Q: The target is a Mov34/MPN/PAD-1 family protein from Chloroflexota, with this sequence: MNLYIETALYRQITAHLCAAYPKEAAGLLLGNAADGSWHATRMLPLTNKFAHAEQYHRYLITAEDMLEGEDHAATFGLDVVGVFHSHPDSAPQPSDYDCQHALPWYLYLIVSIAAGEPAGARAWQLREDRSDFNEAVLAIGPAVPARPNSSTFE

The starting minibinder is: MEKLTDEEKHEIALIGQKQFNKLHPGDRKKMPKFMPKLFRALVKQEVKVVNGELLLKDKDGNYYIPQ

A: Every structure and outcome here is a computed prediction, with no measurement behind it.

Q: What happens with F39I and V43I, in the binder's second helix?

A: The variant ranks far worse than the start. I43 keeps valine's contacts with target A63, E64 and L67. I39 still meets target A63, M66 and L67, but loses L103. This mostly hydrophobic patch may need the reach of an aromatic ring, though either change could be responsible.

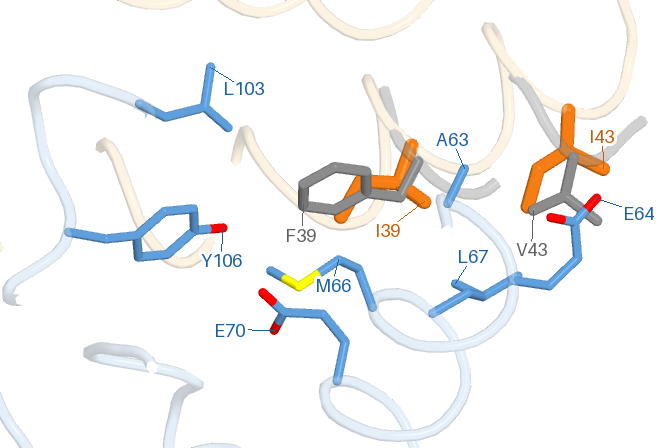
F39I and V43I near target A63, M66, L67 and L103, with old side chains gray, new ones orange and target residues blue. These views use one predicted model apiece and draw its polar contacts as dashes; the text follows the consensus of the predictions, so the two can differ.

Q: And P32H with P36A, earlier in that helix?

A: It ranks about the same, so the start remains the running best. H32 leaves target D79 and W105 for W38 and Y106, and hydrogen bonds to the backbone of V80. A36 touches target E70 as proline does. Binder R28 loses its salt bridge to target E128, so gains and losses may cancel.

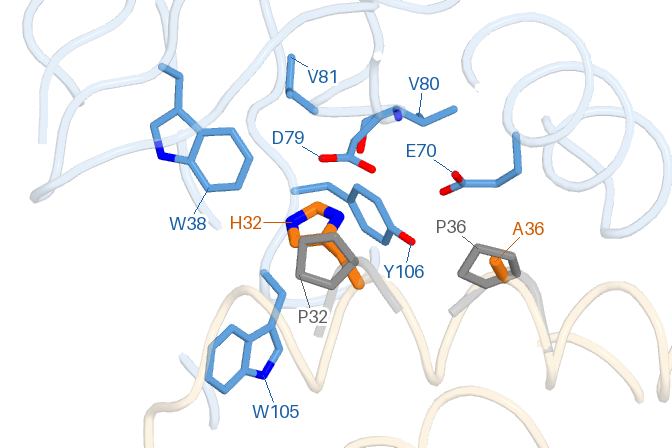
P32H and P36A with target W38, E70, D79, V80, W105 and Y106.

Q: What about H10F and Q17M, in the first helix?

A: This pair ranks better and becomes the running best. F10 gives up histidine's hydrogen bonds to the backbone of target H101 and A102, and instead rests against those residues, L103 and R130. M17 trades a hydrogen bond to the backbone of target P104 for contact with L103, while still touching P104. That exposed nonpolar stretch seems to reward hydrophobic cover, although the two changes share the credit.

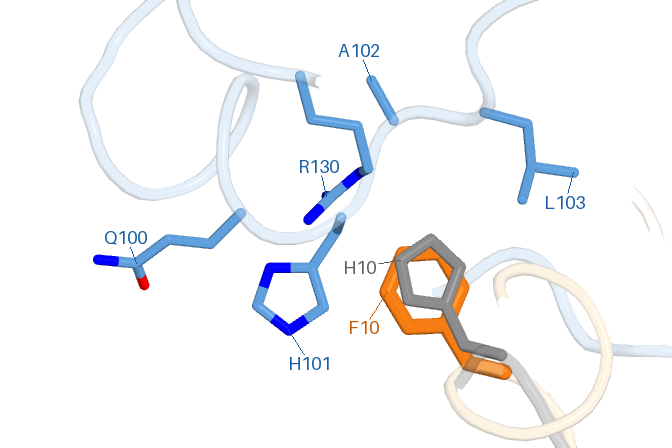
H10F beside target H101, A102, L103 and R130.

Q: How do two lysines fare, P32K and V43K?

A: Together they are computed to be strongly unfavorable. K32 forms a salt bridge with target D79 but leaves W105. K43 touches only target E64, giving up valine's hold on A63 and L67. A charged side chain plausibly suits that nonpolar spot poorly, but this variant alone cannot separate the two.

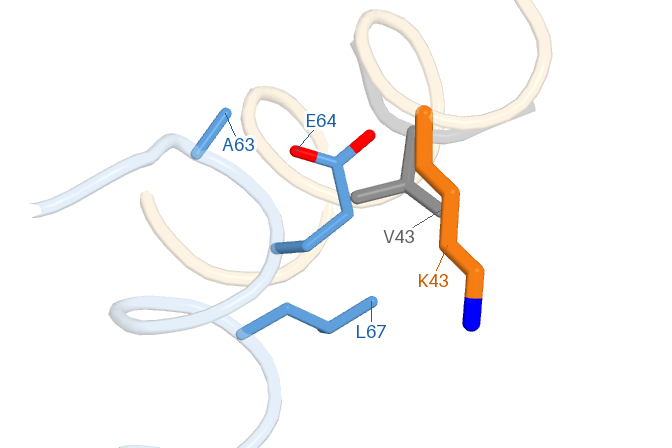
V43K beside target A63, E64 and L67.

Q: What do L14R and P36N do?

A: They leave the ranking essentially unchanged and are not kept. R14 retains leucine's contacts with target L103 and R130 and hydrogen bonds to the backbone of Q100, H101 and A102. N36 turns proline's contact with target E70 into a hydrogen bond. However, R14 brings positive charge near target R130, and binder F10 shifts off target H101 and A102, which may offset the new bonds.

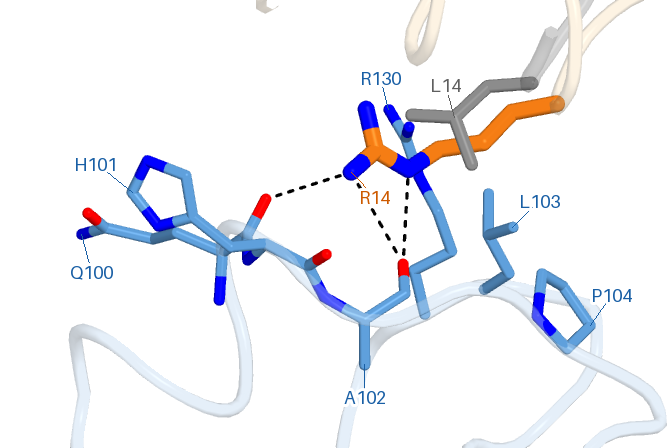
L14R with target Q100, H101, A102, L103 and R130.

Q: Where do D6R and R40H leave the design?

A: It ranks worse than the running best. R6 removes an acid from beside target E64 and contacts L60 instead of T62. In the second helix, R40 lies along target L67 and forms a salt bridge with D71, whereas H40 only grazes L67. Losing that long, charged side chain is a plausible cost, though D6R may contribute.

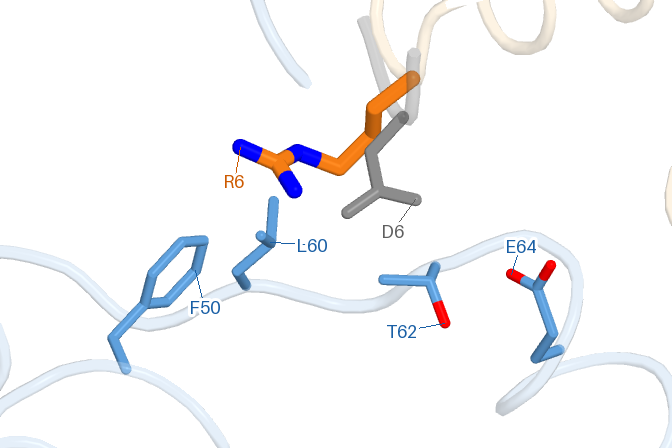
D6R near target L60, T62 and E64.

Q: Suppose P32K is paired with M35I?

A: The result is computed to be neutral, and the running best stays. K32 again gains the salt bridge to target D79 and loses W105, while residue 35 moves from target Y106 to E70. Since lysine at 32 is tolerated here, V43K looks the likelier cause of the earlier large drop.

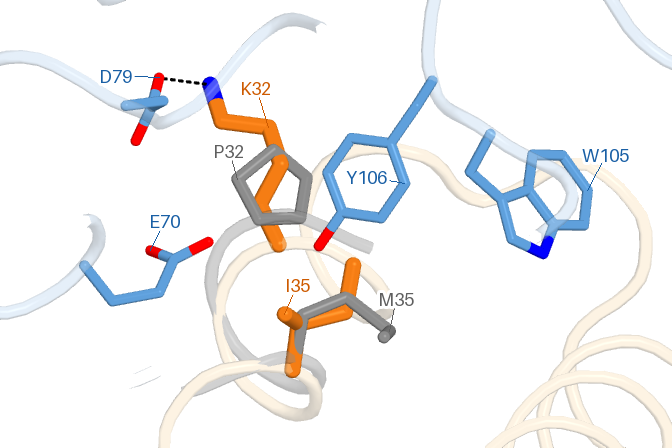
P32K and M35I with target E70, D79, W105 and Y106.

Q: And P32A alone?

A: That change is computed to be favorable and is carried forward. Alanine touches the same target residues as proline, D79 and W105. Nearby, binder M35 gains contact with target W105, and binder R28 with target M1. Alanine suits a helix and restores the backbone NH that proline lacks, which may help this segment settle against the target.

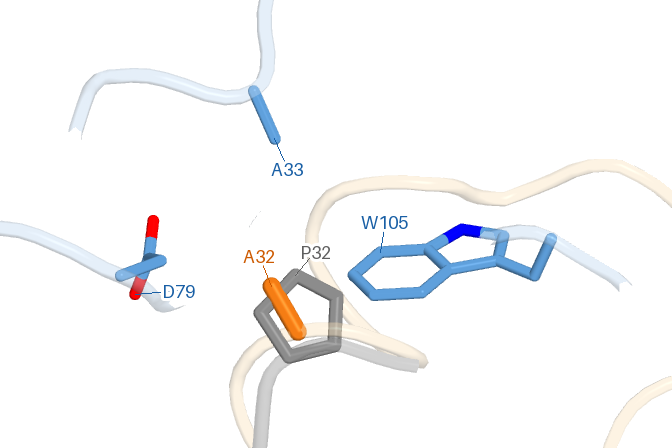
P32A beside target A33, D79 and W105.

Q: What if A32P restores the proline, along with M35F?

A: The variant ranks level with the running best and is set aside. P32 keeps alanine's contacts with target D79 and W105, and F35 keeps methionine's with W105 and Y106. Since alanine outranks proline on its own, phenylalanine may make up some ground against those aromatic rings, but it is not tested alone.

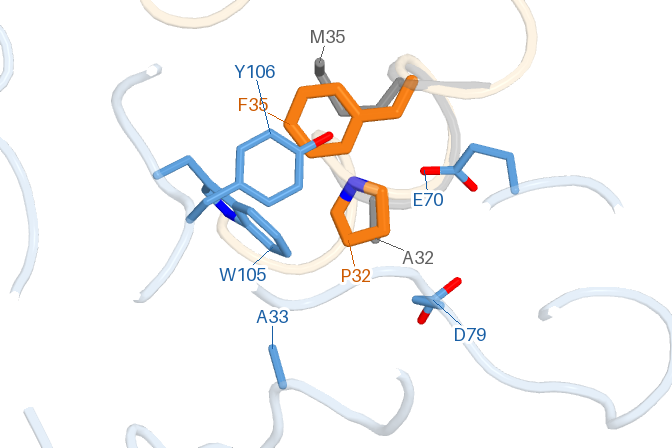
A32P and M35F with target D79, W105 and Y106.

Q: How does R28A with D60K turn out?

A: It ranks better, giving a new running best. In the second helix, R28 touches target M1 and W38, while the smaller A28 sits against A33 and W38. Binder M17 also gains target Y106, although binder M35 loses target W105. Removing a bulky charged group may allow a closer fit. Binder residue 60 lies in a loop and makes no lasting target contact in either form, so the contacts cannot tell what it contributes.

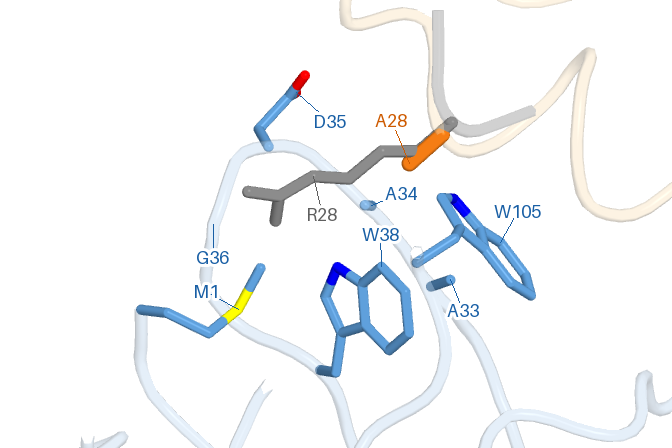
R28A near target M1, A33 and W38.

Q: What does L42Y do?

A: On its own, it ranks far worse. L42, in the second helix, only brushes target A63. Tyrosine makes fuller contact there, while binder K9 loses its contact with the same alanine. The larger ring may crowd the space between the binder's helices, but these small contact differences do not explain so large a drop.

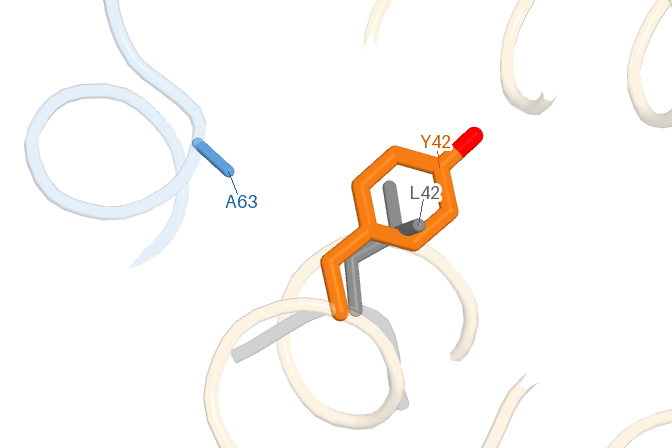
L42Y beside target A63.

Q: And M35Y?

A: The change is computed to be unfavorable. Tyrosine touches target Y106 just as methionine does, but binder A28 loses both target A33 and W38. Phenylalanine is tolerated at 35 in a different background, so ring size alone is a doubtful explanation. The added hydroxyl may fit poorly and displace the start of the helix.

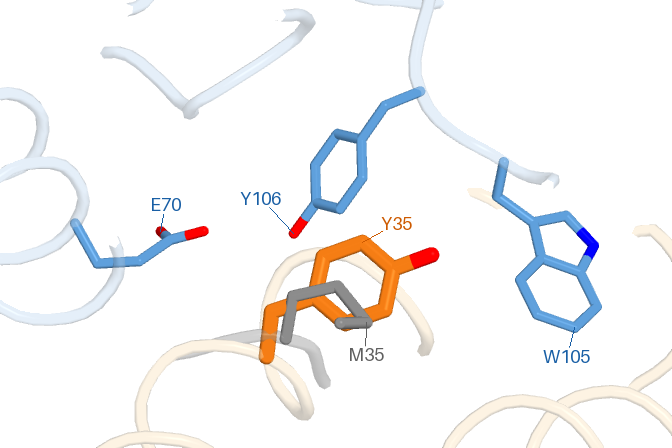
M35Y with target E70, W105 and Y106.

Q: What comes of M17D with A32L?

A: The pair ranks far worse, and no reliable binding pose is predicted, so the new contacts are unknown. In the running best, M17 covers target L103, P104 and Y106, a nonpolar surface that should suit a short acid badly. Leucine might also fit poorly where A32 meets target D79 and W105, though histidine and lysine are tolerated there. That makes aspartate the stronger suspect, without proving it.

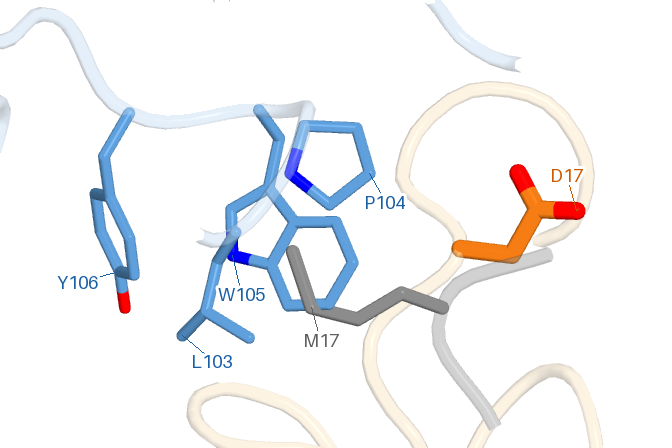
M17D near target L103, P104, W105 and Y106.

Q: How about K18S and P36Y?

A: They are computed to be highly unfavorable, and the binder's placement becomes uncertain. K18, in the first helix, has no persistent target contact, whereas P36 lies against target E70. Alanine and asparagine are tolerated at 36, so tyrosine may be too large. Serine could also weaken the first helix.

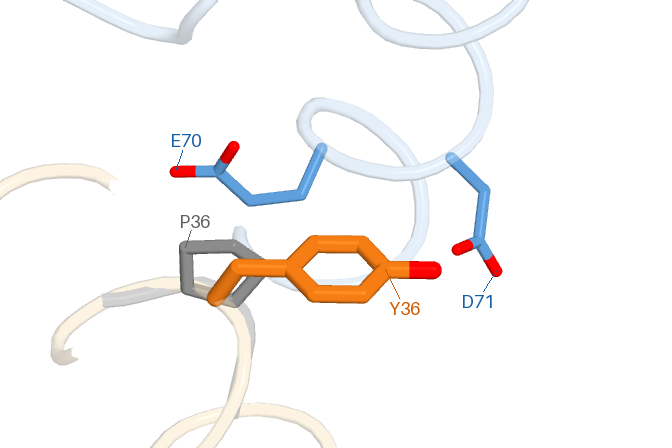
P36Y near target E70 and D71, with the variant overlaid on the earlier design's pose.

Q: What is the effect of K9H and N21D, both in the first helix?

A: The ranking hardly moves, and neither is kept. H9 still touches target A63 but loses lysine's salt bridge to E64. D21 replaces asparagine's hydrogen bond to target E128 with a like charge close by. Both look costly on paper, so these polar contacts probably matter little.

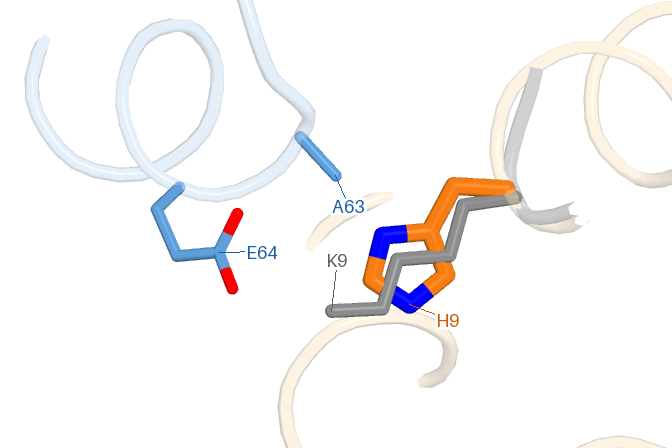
K9H beside target A63 and E64.

Q: And F10V together with V43F?

A: This variant ranks far worse, with no dependable pose from which to read contacts. Valine is probably too short to replace F10 across target H101, A102, L103 and R130. Phenylalanine may be too large for the place V43 fills against target A63, E64 and L67. Either could account for the result.

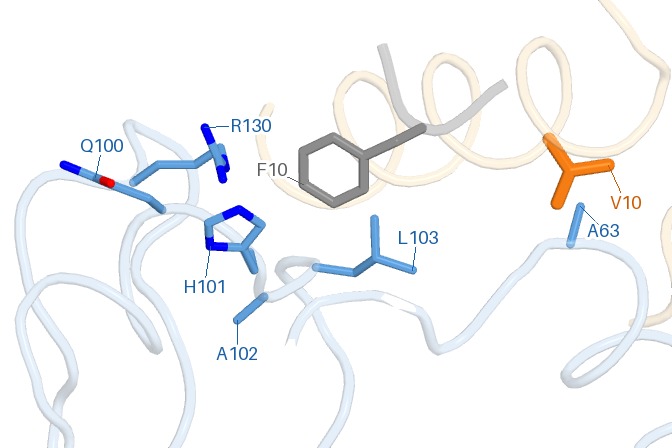
F10V near target H101, A102, L103 and R130, with the variant overlaid on the earlier design's pose.

Q: Which design is best overall?

A: The one carrying H10F, Q17M, R28A, P32A and D60K. It ranks far better than the start, and its interface is predicted with confidence.

Its sequence is: MEKLTDEEKFEIALIGMKQFNKLHPGDAKKMAKFMPKLFRALVKQEVKVVNGELLLKDKKGNYYIPQ

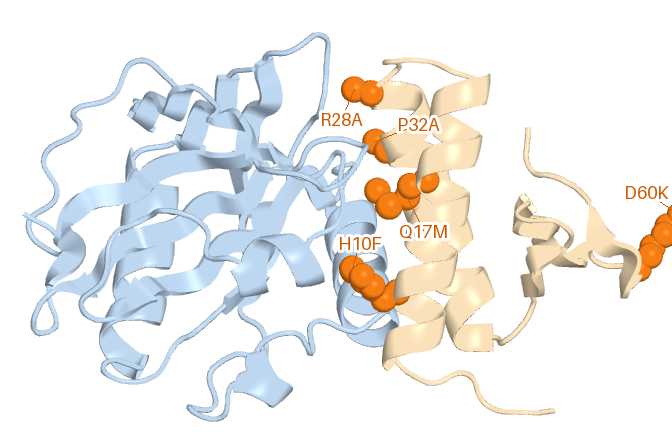
The whole final complex, with the target pale blue, the binder pale orange and side chains that differ from the start as orange spheres.

Q: What does this target want from a binder?

A: The predictions favor hydrophobic cover from two helices. On the first, binder F10, L14 and M17 spread over the target loop around L103 and P104. On the second, binder F39 and V43 meet the target helix bearing A63, M66 and L67, with binder R40 reaching target D71. Every variant that replaces V43 ranks far worse, though always alongside another change. Near target W38 and W105, the predictions favor alanine at binder 28 and 32, and methionine at binder 35 serves against target Y106.

They disfavor tyrosine at binder 35 or 42. On the less certain evidence of paired changes, they also argue against smaller side chains at 10, 39 or 40, an acid at 17, a large ring at 36, and extra bulk or charge at 43. Added hydrogen bonds and salt bridges bring no clear predicted gain here, so a close nonpolar fit appears to matter more.